A binder for this site on a bacterial Uma2 family endonuclease has to cover hydrophobic side chains while accommodating the charged groups and exposed backbone that lie among them. The candidate is a 63-residue minibinder. Every structure and outcome here is computed, and none draws on a binding measurement.

Target sequence: MNWQEVCDDPSLQDLPFKIELNQHGEVIMNAVRVKHSLYVEKILLLLKAFLPNGYCPPEFAIGTDDGVRSPDVVWISRERVMPTQEALYSTIAPEICVEVMSPGNTWSQMLNKRDLYFKAQAEEFWICSETGAMNFFNPTGELASSRLVPEFPKSLELFDE

Starting binder sequence: MSPFYSRSVRRRLRPLQRRRQRIIDRLMEVAEANDGPVPDKQLRKFLALLAKNREDMEAVAAQ

At the start, the binder's first helix lies against target Leu15, Pro16, Phe17 and Met29. The following loop runs beside the target strand carrying Glu26 and Val27, and the second helix reaches target Pro10, Ser11 and Leu12. Each design alters the template, meaning the best binder so far, and is compared with it.

Changing leucine 43 to asparagine, in the second helix, is expected to hurt. The leucine rests against target Val27, whereas the asparagine hydrogen bonds to that residue's backbone and touches target Met29. Binder Val38 meanwhile loses its own backbone bond to Val27, so the new polar contact may come at the expense of the loop's pairing with the strand.

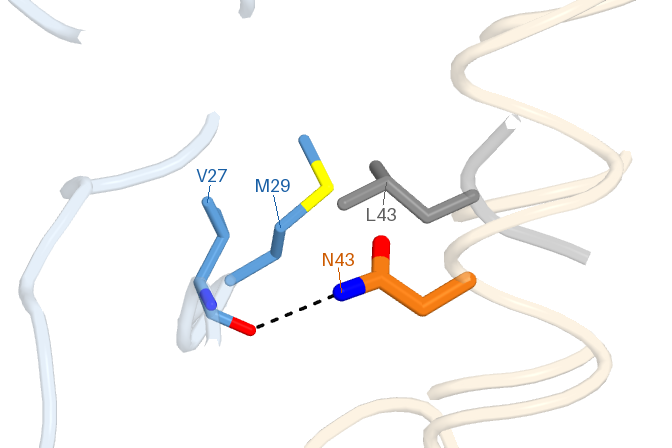
Leucine 43 to asparagine near target Val27 and Met29, with the old side chain gray, the new one orange and target residues blue. Dashes in these pictures mark polar contacts in a single prediction; the discussion ignores those that don't recur across predictions.

With proline 37 to leucine, in the loop, predicted binding is improved, and this design becomes the template. Both residues contact target Glu26, but binder Gly36 now forms a backbone hydrogen bond with target Met29. Removing the proline ring plausibly frees the loop to align with the strand.

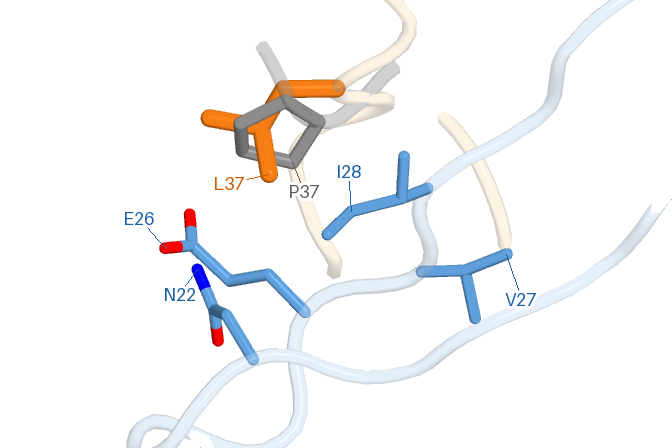
Proline 37 to leucine beside target Asn22, Glu26, Val27 and Ile28.

Leucine 27 to isoleucine, in the first helix, gives what is expected to be a stronger binder and is carried forward. The isoleucine stays against target Phe17 but gives up target Met29. Its branched shape may suit the aromatic ring, although the contacts alone do not explain the gain.

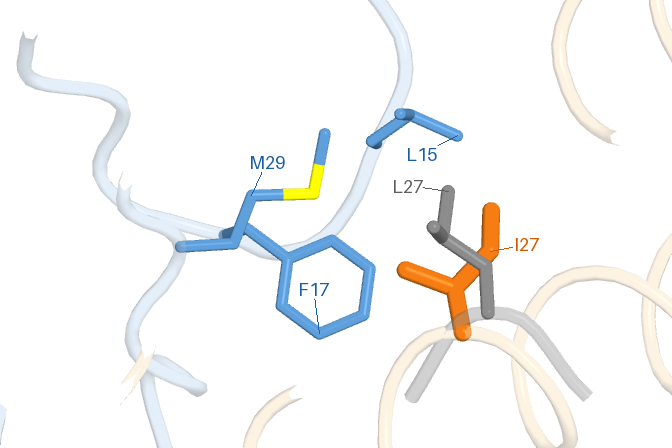
Leucine 27 to isoleucine near target Leu15, Phe17 and Met29.

A design combining glycine 36 to isoleucine with leucine 37 to tyrosine is much less likely to bind, by the model. Both new side chains reach target Ile28, the tyrosine exchanges target Glu26 for Asn22, and the backbone bond to Met29 survives. The loop may need glycine's flexibility or lack room for so much bulk, but neither change is tested alone.

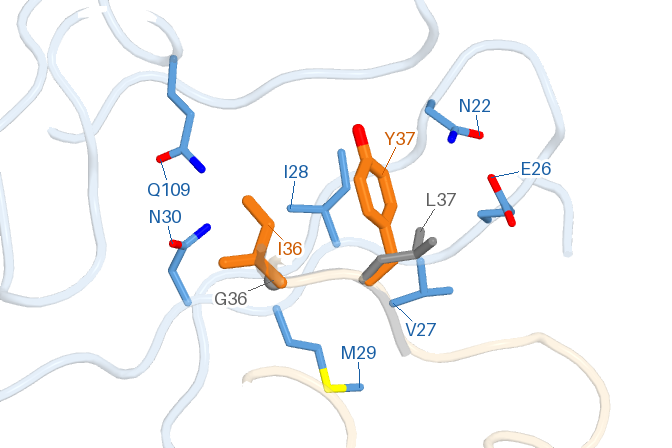
Glycine 36 to isoleucine and leucine 37 to tyrosine, with target Asn22, Glu26 through Asn30, and Gln109.

Leucine 47 to valine, in the second helix, leaves predicted binding essentially unchanged, and the template stays. The shorter side chain keeps target Leu12 and loses Ser11, suggesting that the latter contact contributes little.

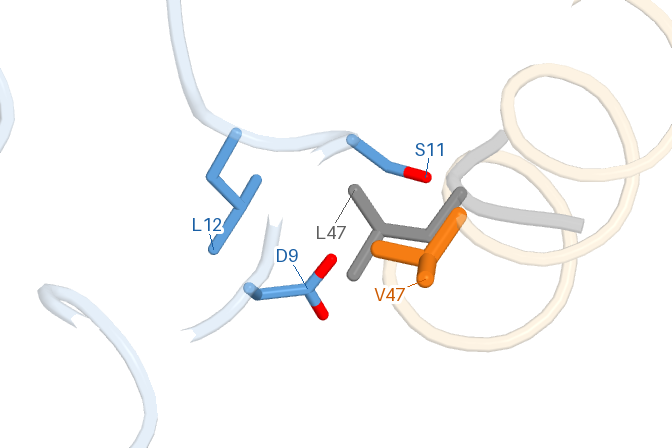
Leucine 47 to valine near target Asp9, Ser11 and Leu12.

Together, methionine 28 to glutamine and leucine 37 to arginine are expected neither to help nor to hurt. In the first helix, the glutamine retains target Phe17 but loses Ala31. The arginine only grazes target Glu26, forming no salt bridge despite their opposite charges, and binder Glu32 loses its bridge to target Arg33. The pair is not kept.

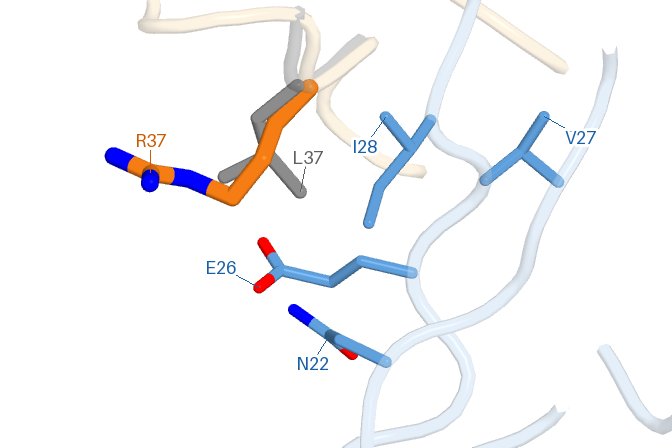
Leucine 37 to arginine beside target Asn22, Glu26, Val27 and Ile28.

Predicted binding is also about the same after aspartate 35 to asparagine, which is not adopted. Either loop residue only brushes target Gln109, so the charge here probably has little to act on.

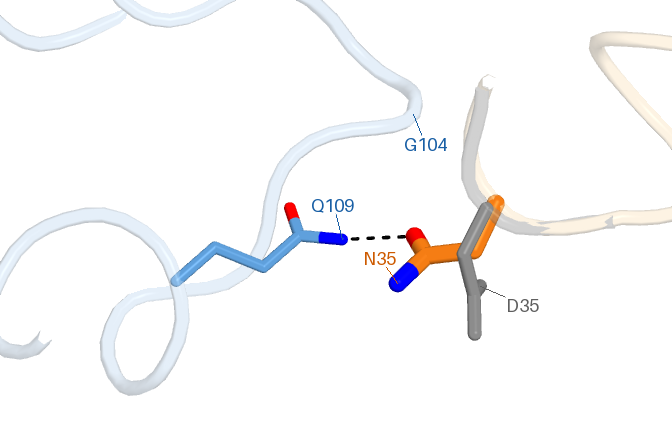
Aspartate 35 to asparagine near target Gly104 and Gln109.

Valine 38 to threonine is expected to give a weaker binder. The backbone hydrogen bond to target Val27 remains, but this loop residue's contact with target Met29 disappears. Threonine has nearly the shape of valine with a hydroxyl replacing a methyl, which suggests that the methionine favors a nonpolar neighbor.

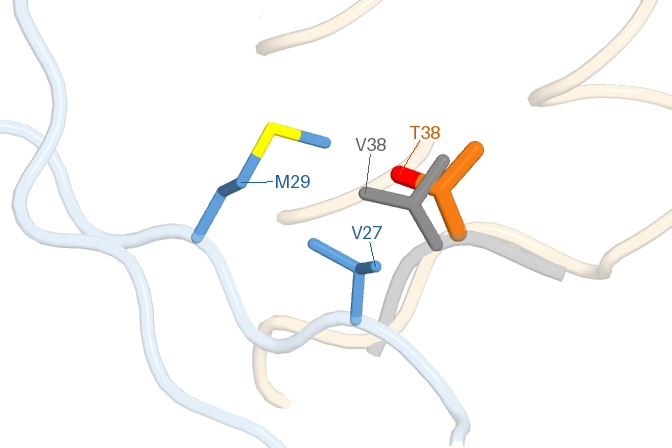
Valine 38 to threonine beside target Val27 and Met29.

Pairing arginine 20 to histidine with leucine 47 to methionine has little effect on predicted binding, so the template stands. In the first helix, the histidine loses the arginine's hydrogen bond to the backbone of target Asp14. The methionine adds contacts with target Met1 and Asp9 and a backbone hydrogen bond to Ser11. These effects may cancel, or both may be small.

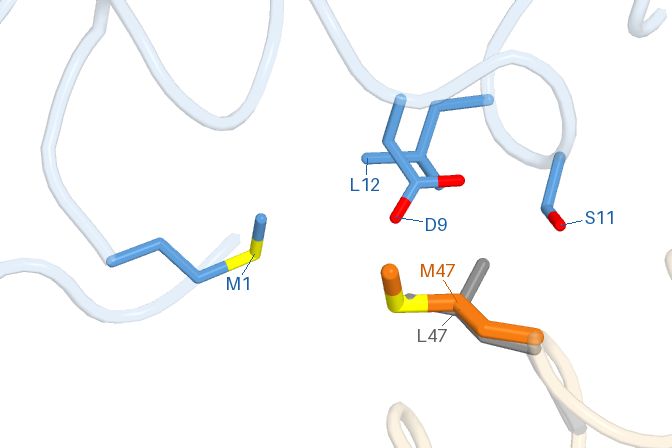
Leucine 47 to methionine among target Met1, Asp9, Ser11 and Leu12.

Predicted binding is reduced by isoleucine 24 to alanine. From the first helix, the isoleucine covers target Leu15, Pro16 and Phe17, a patch that a methyl group can hardly reach. Binder Ile27 and Met28 pick up nearby contacts, but these apparently fail to replace the lost hydrophobic burial.

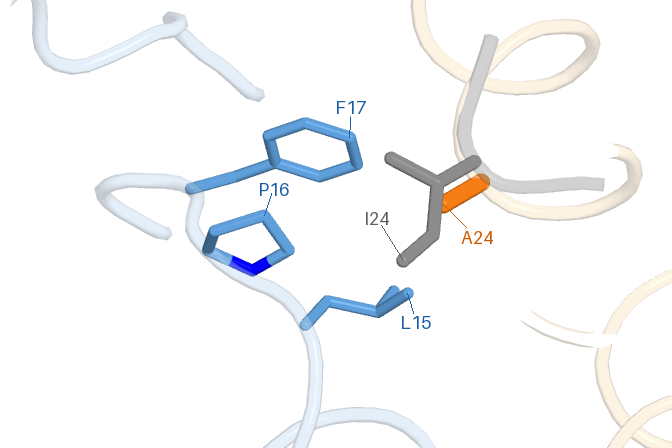
Isoleucine 24 to alanine over target Leu15, Pro16 and Phe17.

The combination of leucine 37 to methionine and arginine 54 to lysine is expected to hurt. The methionine sits only loosely by target Glu26. In the second helix, the lysine loses the arginine's hydrogen bond to target Ser11 and most of its contact with Pro10. Either loss could be responsible, and a new salt bridge from binder Arg44 to target Glu5 seems not to compensate.

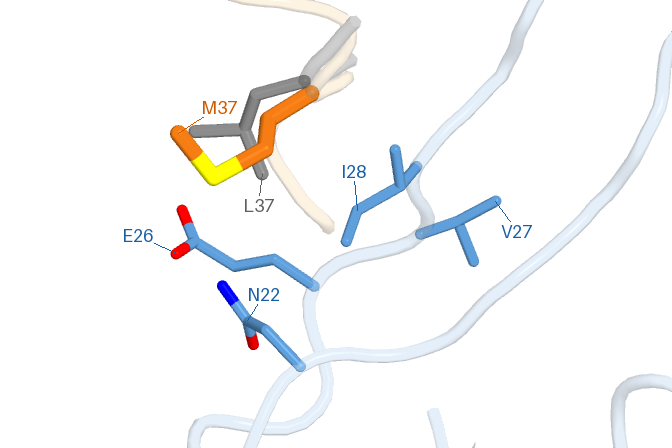
Leucine 37 to methionine beside target Asn22, Glu26, Val27 and Ile28.

With valine 38 to isoleucine and leucine 47 to glutamine, the design is more likely to bind, by the model, and becomes the template. The isoleucine preserves the bond to target Val27 and offers Met29 a slightly larger nonpolar surface. The glutamine trades contact with target Ser11 and Leu12 for a hydrogen bond to Asp9, a natural partner for an amide. The gain cannot be assigned to either change, and it comes even though binder Asp40 now lies near the like-charged target Glu26.

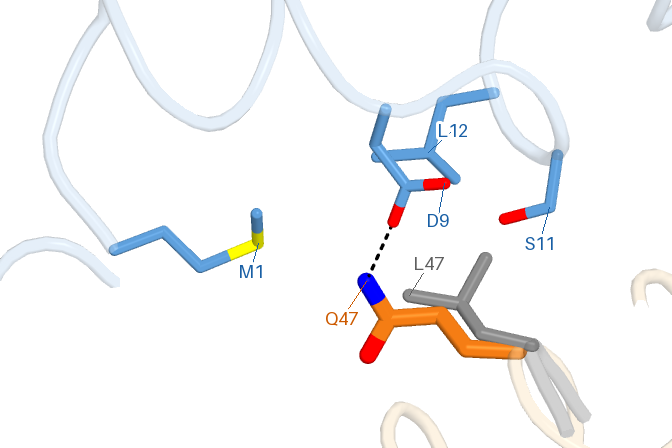
Leucine 47 to glutamine among target Met1, Asp9, Ser11 and Leu12.

Methionine 28 to leucine is expected to be neutral, and methionine is retained. Both side chains lean on target Phe17, as the earlier glutamine does, so this position appears tolerant.

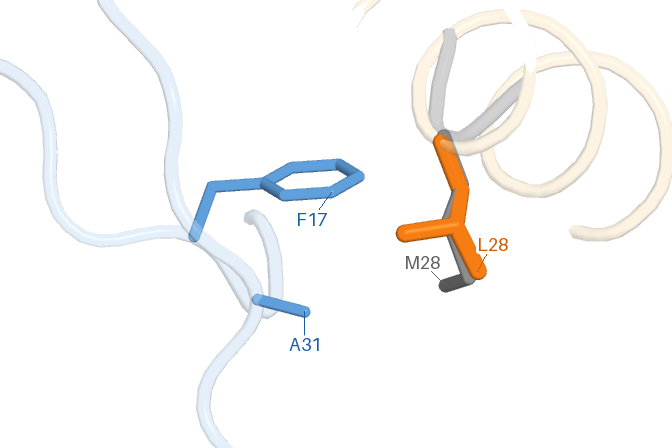
Methionine 28 to leucine near target Phe17 and Ala31.

Isoleucine 38 to phenylalanine yields a design expected to be a weaker binder. Its contacts with target Val27 and Met29 persist, while binder Leu43 loses target Met1. The ring may be too bulky for this position, though the contacts give little direct explanation.

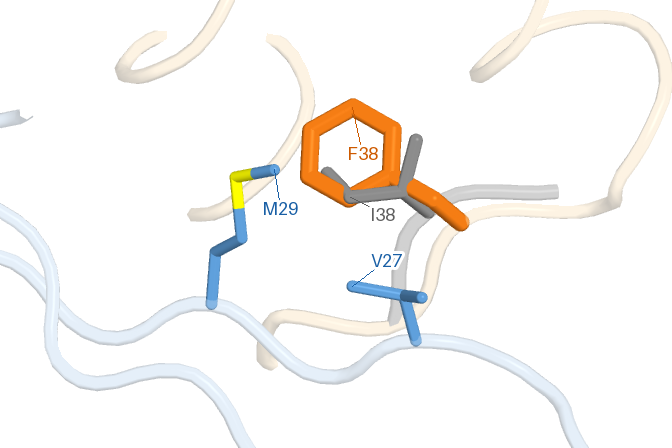
Isoleucine 38 to phenylalanine beside target Val27 and Met29.

When isoleucine 27 to phenylalanine accompanies glutamine 47 to leucine, predicted binding is greatly reduced. The phenylalanine contacts target Met29 instead of Phe17, and the leucine returns to target Leu12, giving up the bond to Asp9. Because earlier templates accommodate leucine at 47, the ring is the likelier cause, but this remains an inference.

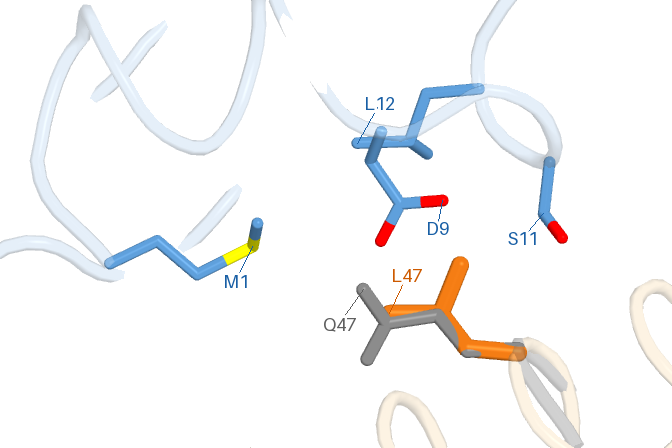
Glutamine 47 to leucine among target Met1, Asp9, Ser11 and Leu12.

Arginine 20 to lysine makes no appreciable difference to predicted binding, and arginine stays. The lysine merely skims target Asp14 and Leu15, without the hydrogen bond to the Asp14 backbone. As with the histidine design, this suggests that the bond is dispensable.

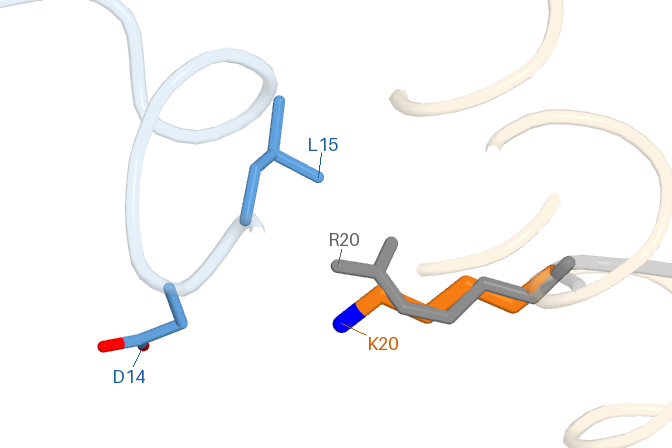
Arginine 20 to lysine near target Asp14 and Leu15.

The best design overall carries leucine 27 to isoleucine, proline 37 to leucine, valine 38 to isoleucine and leucine 47 to glutamine. It is expected to be a much stronger binder than the starting design, and its interface is predicted with confidence.

Final binder sequence: MSPFYSRSVRRRLRPLQRRRQRIIDRIMEVAEANDGLIPDKQLRKFQALLAKNREDMEAVAAQ

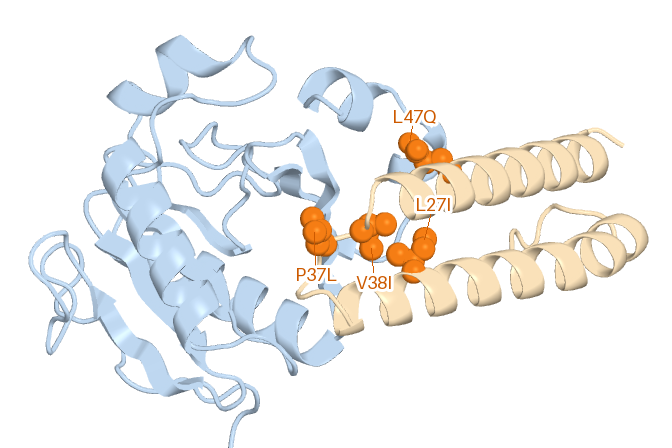
The final complex, with the target pale blue, the binder pale orange and side chains that differ from the start as orange spheres.

For this target, the predictions favor aliphatic side chains over the hydrophobic surface and a loop that pairs its backbone with the exposed strand. On the binder's first helix, Ile24 covers target Leu15, Pro16 and Phe17, and Ile27 adds to the contact with Phe17. In the loop, binder Gly36 and Ile38 bond to target Met29 and Val27, with leucine preferred to proline between them and a compact nonpolar side chain needed at 38. On the second helix, Leu43 covers target Val27, while Gln47 offers a hydrogen bond to target Asp9, although its separate benefit is untested. Binder positions 20, 28 and 35 appear more forgiving.

The predictions argue against shrinking binder position 24, placing threonine or phenylalanine at 38, or placing asparagine at 43. Added bulk at 36 and 37, phenylalanine at 27 and lysine at 54 also merit caution, though each is seen only as part of a paired change.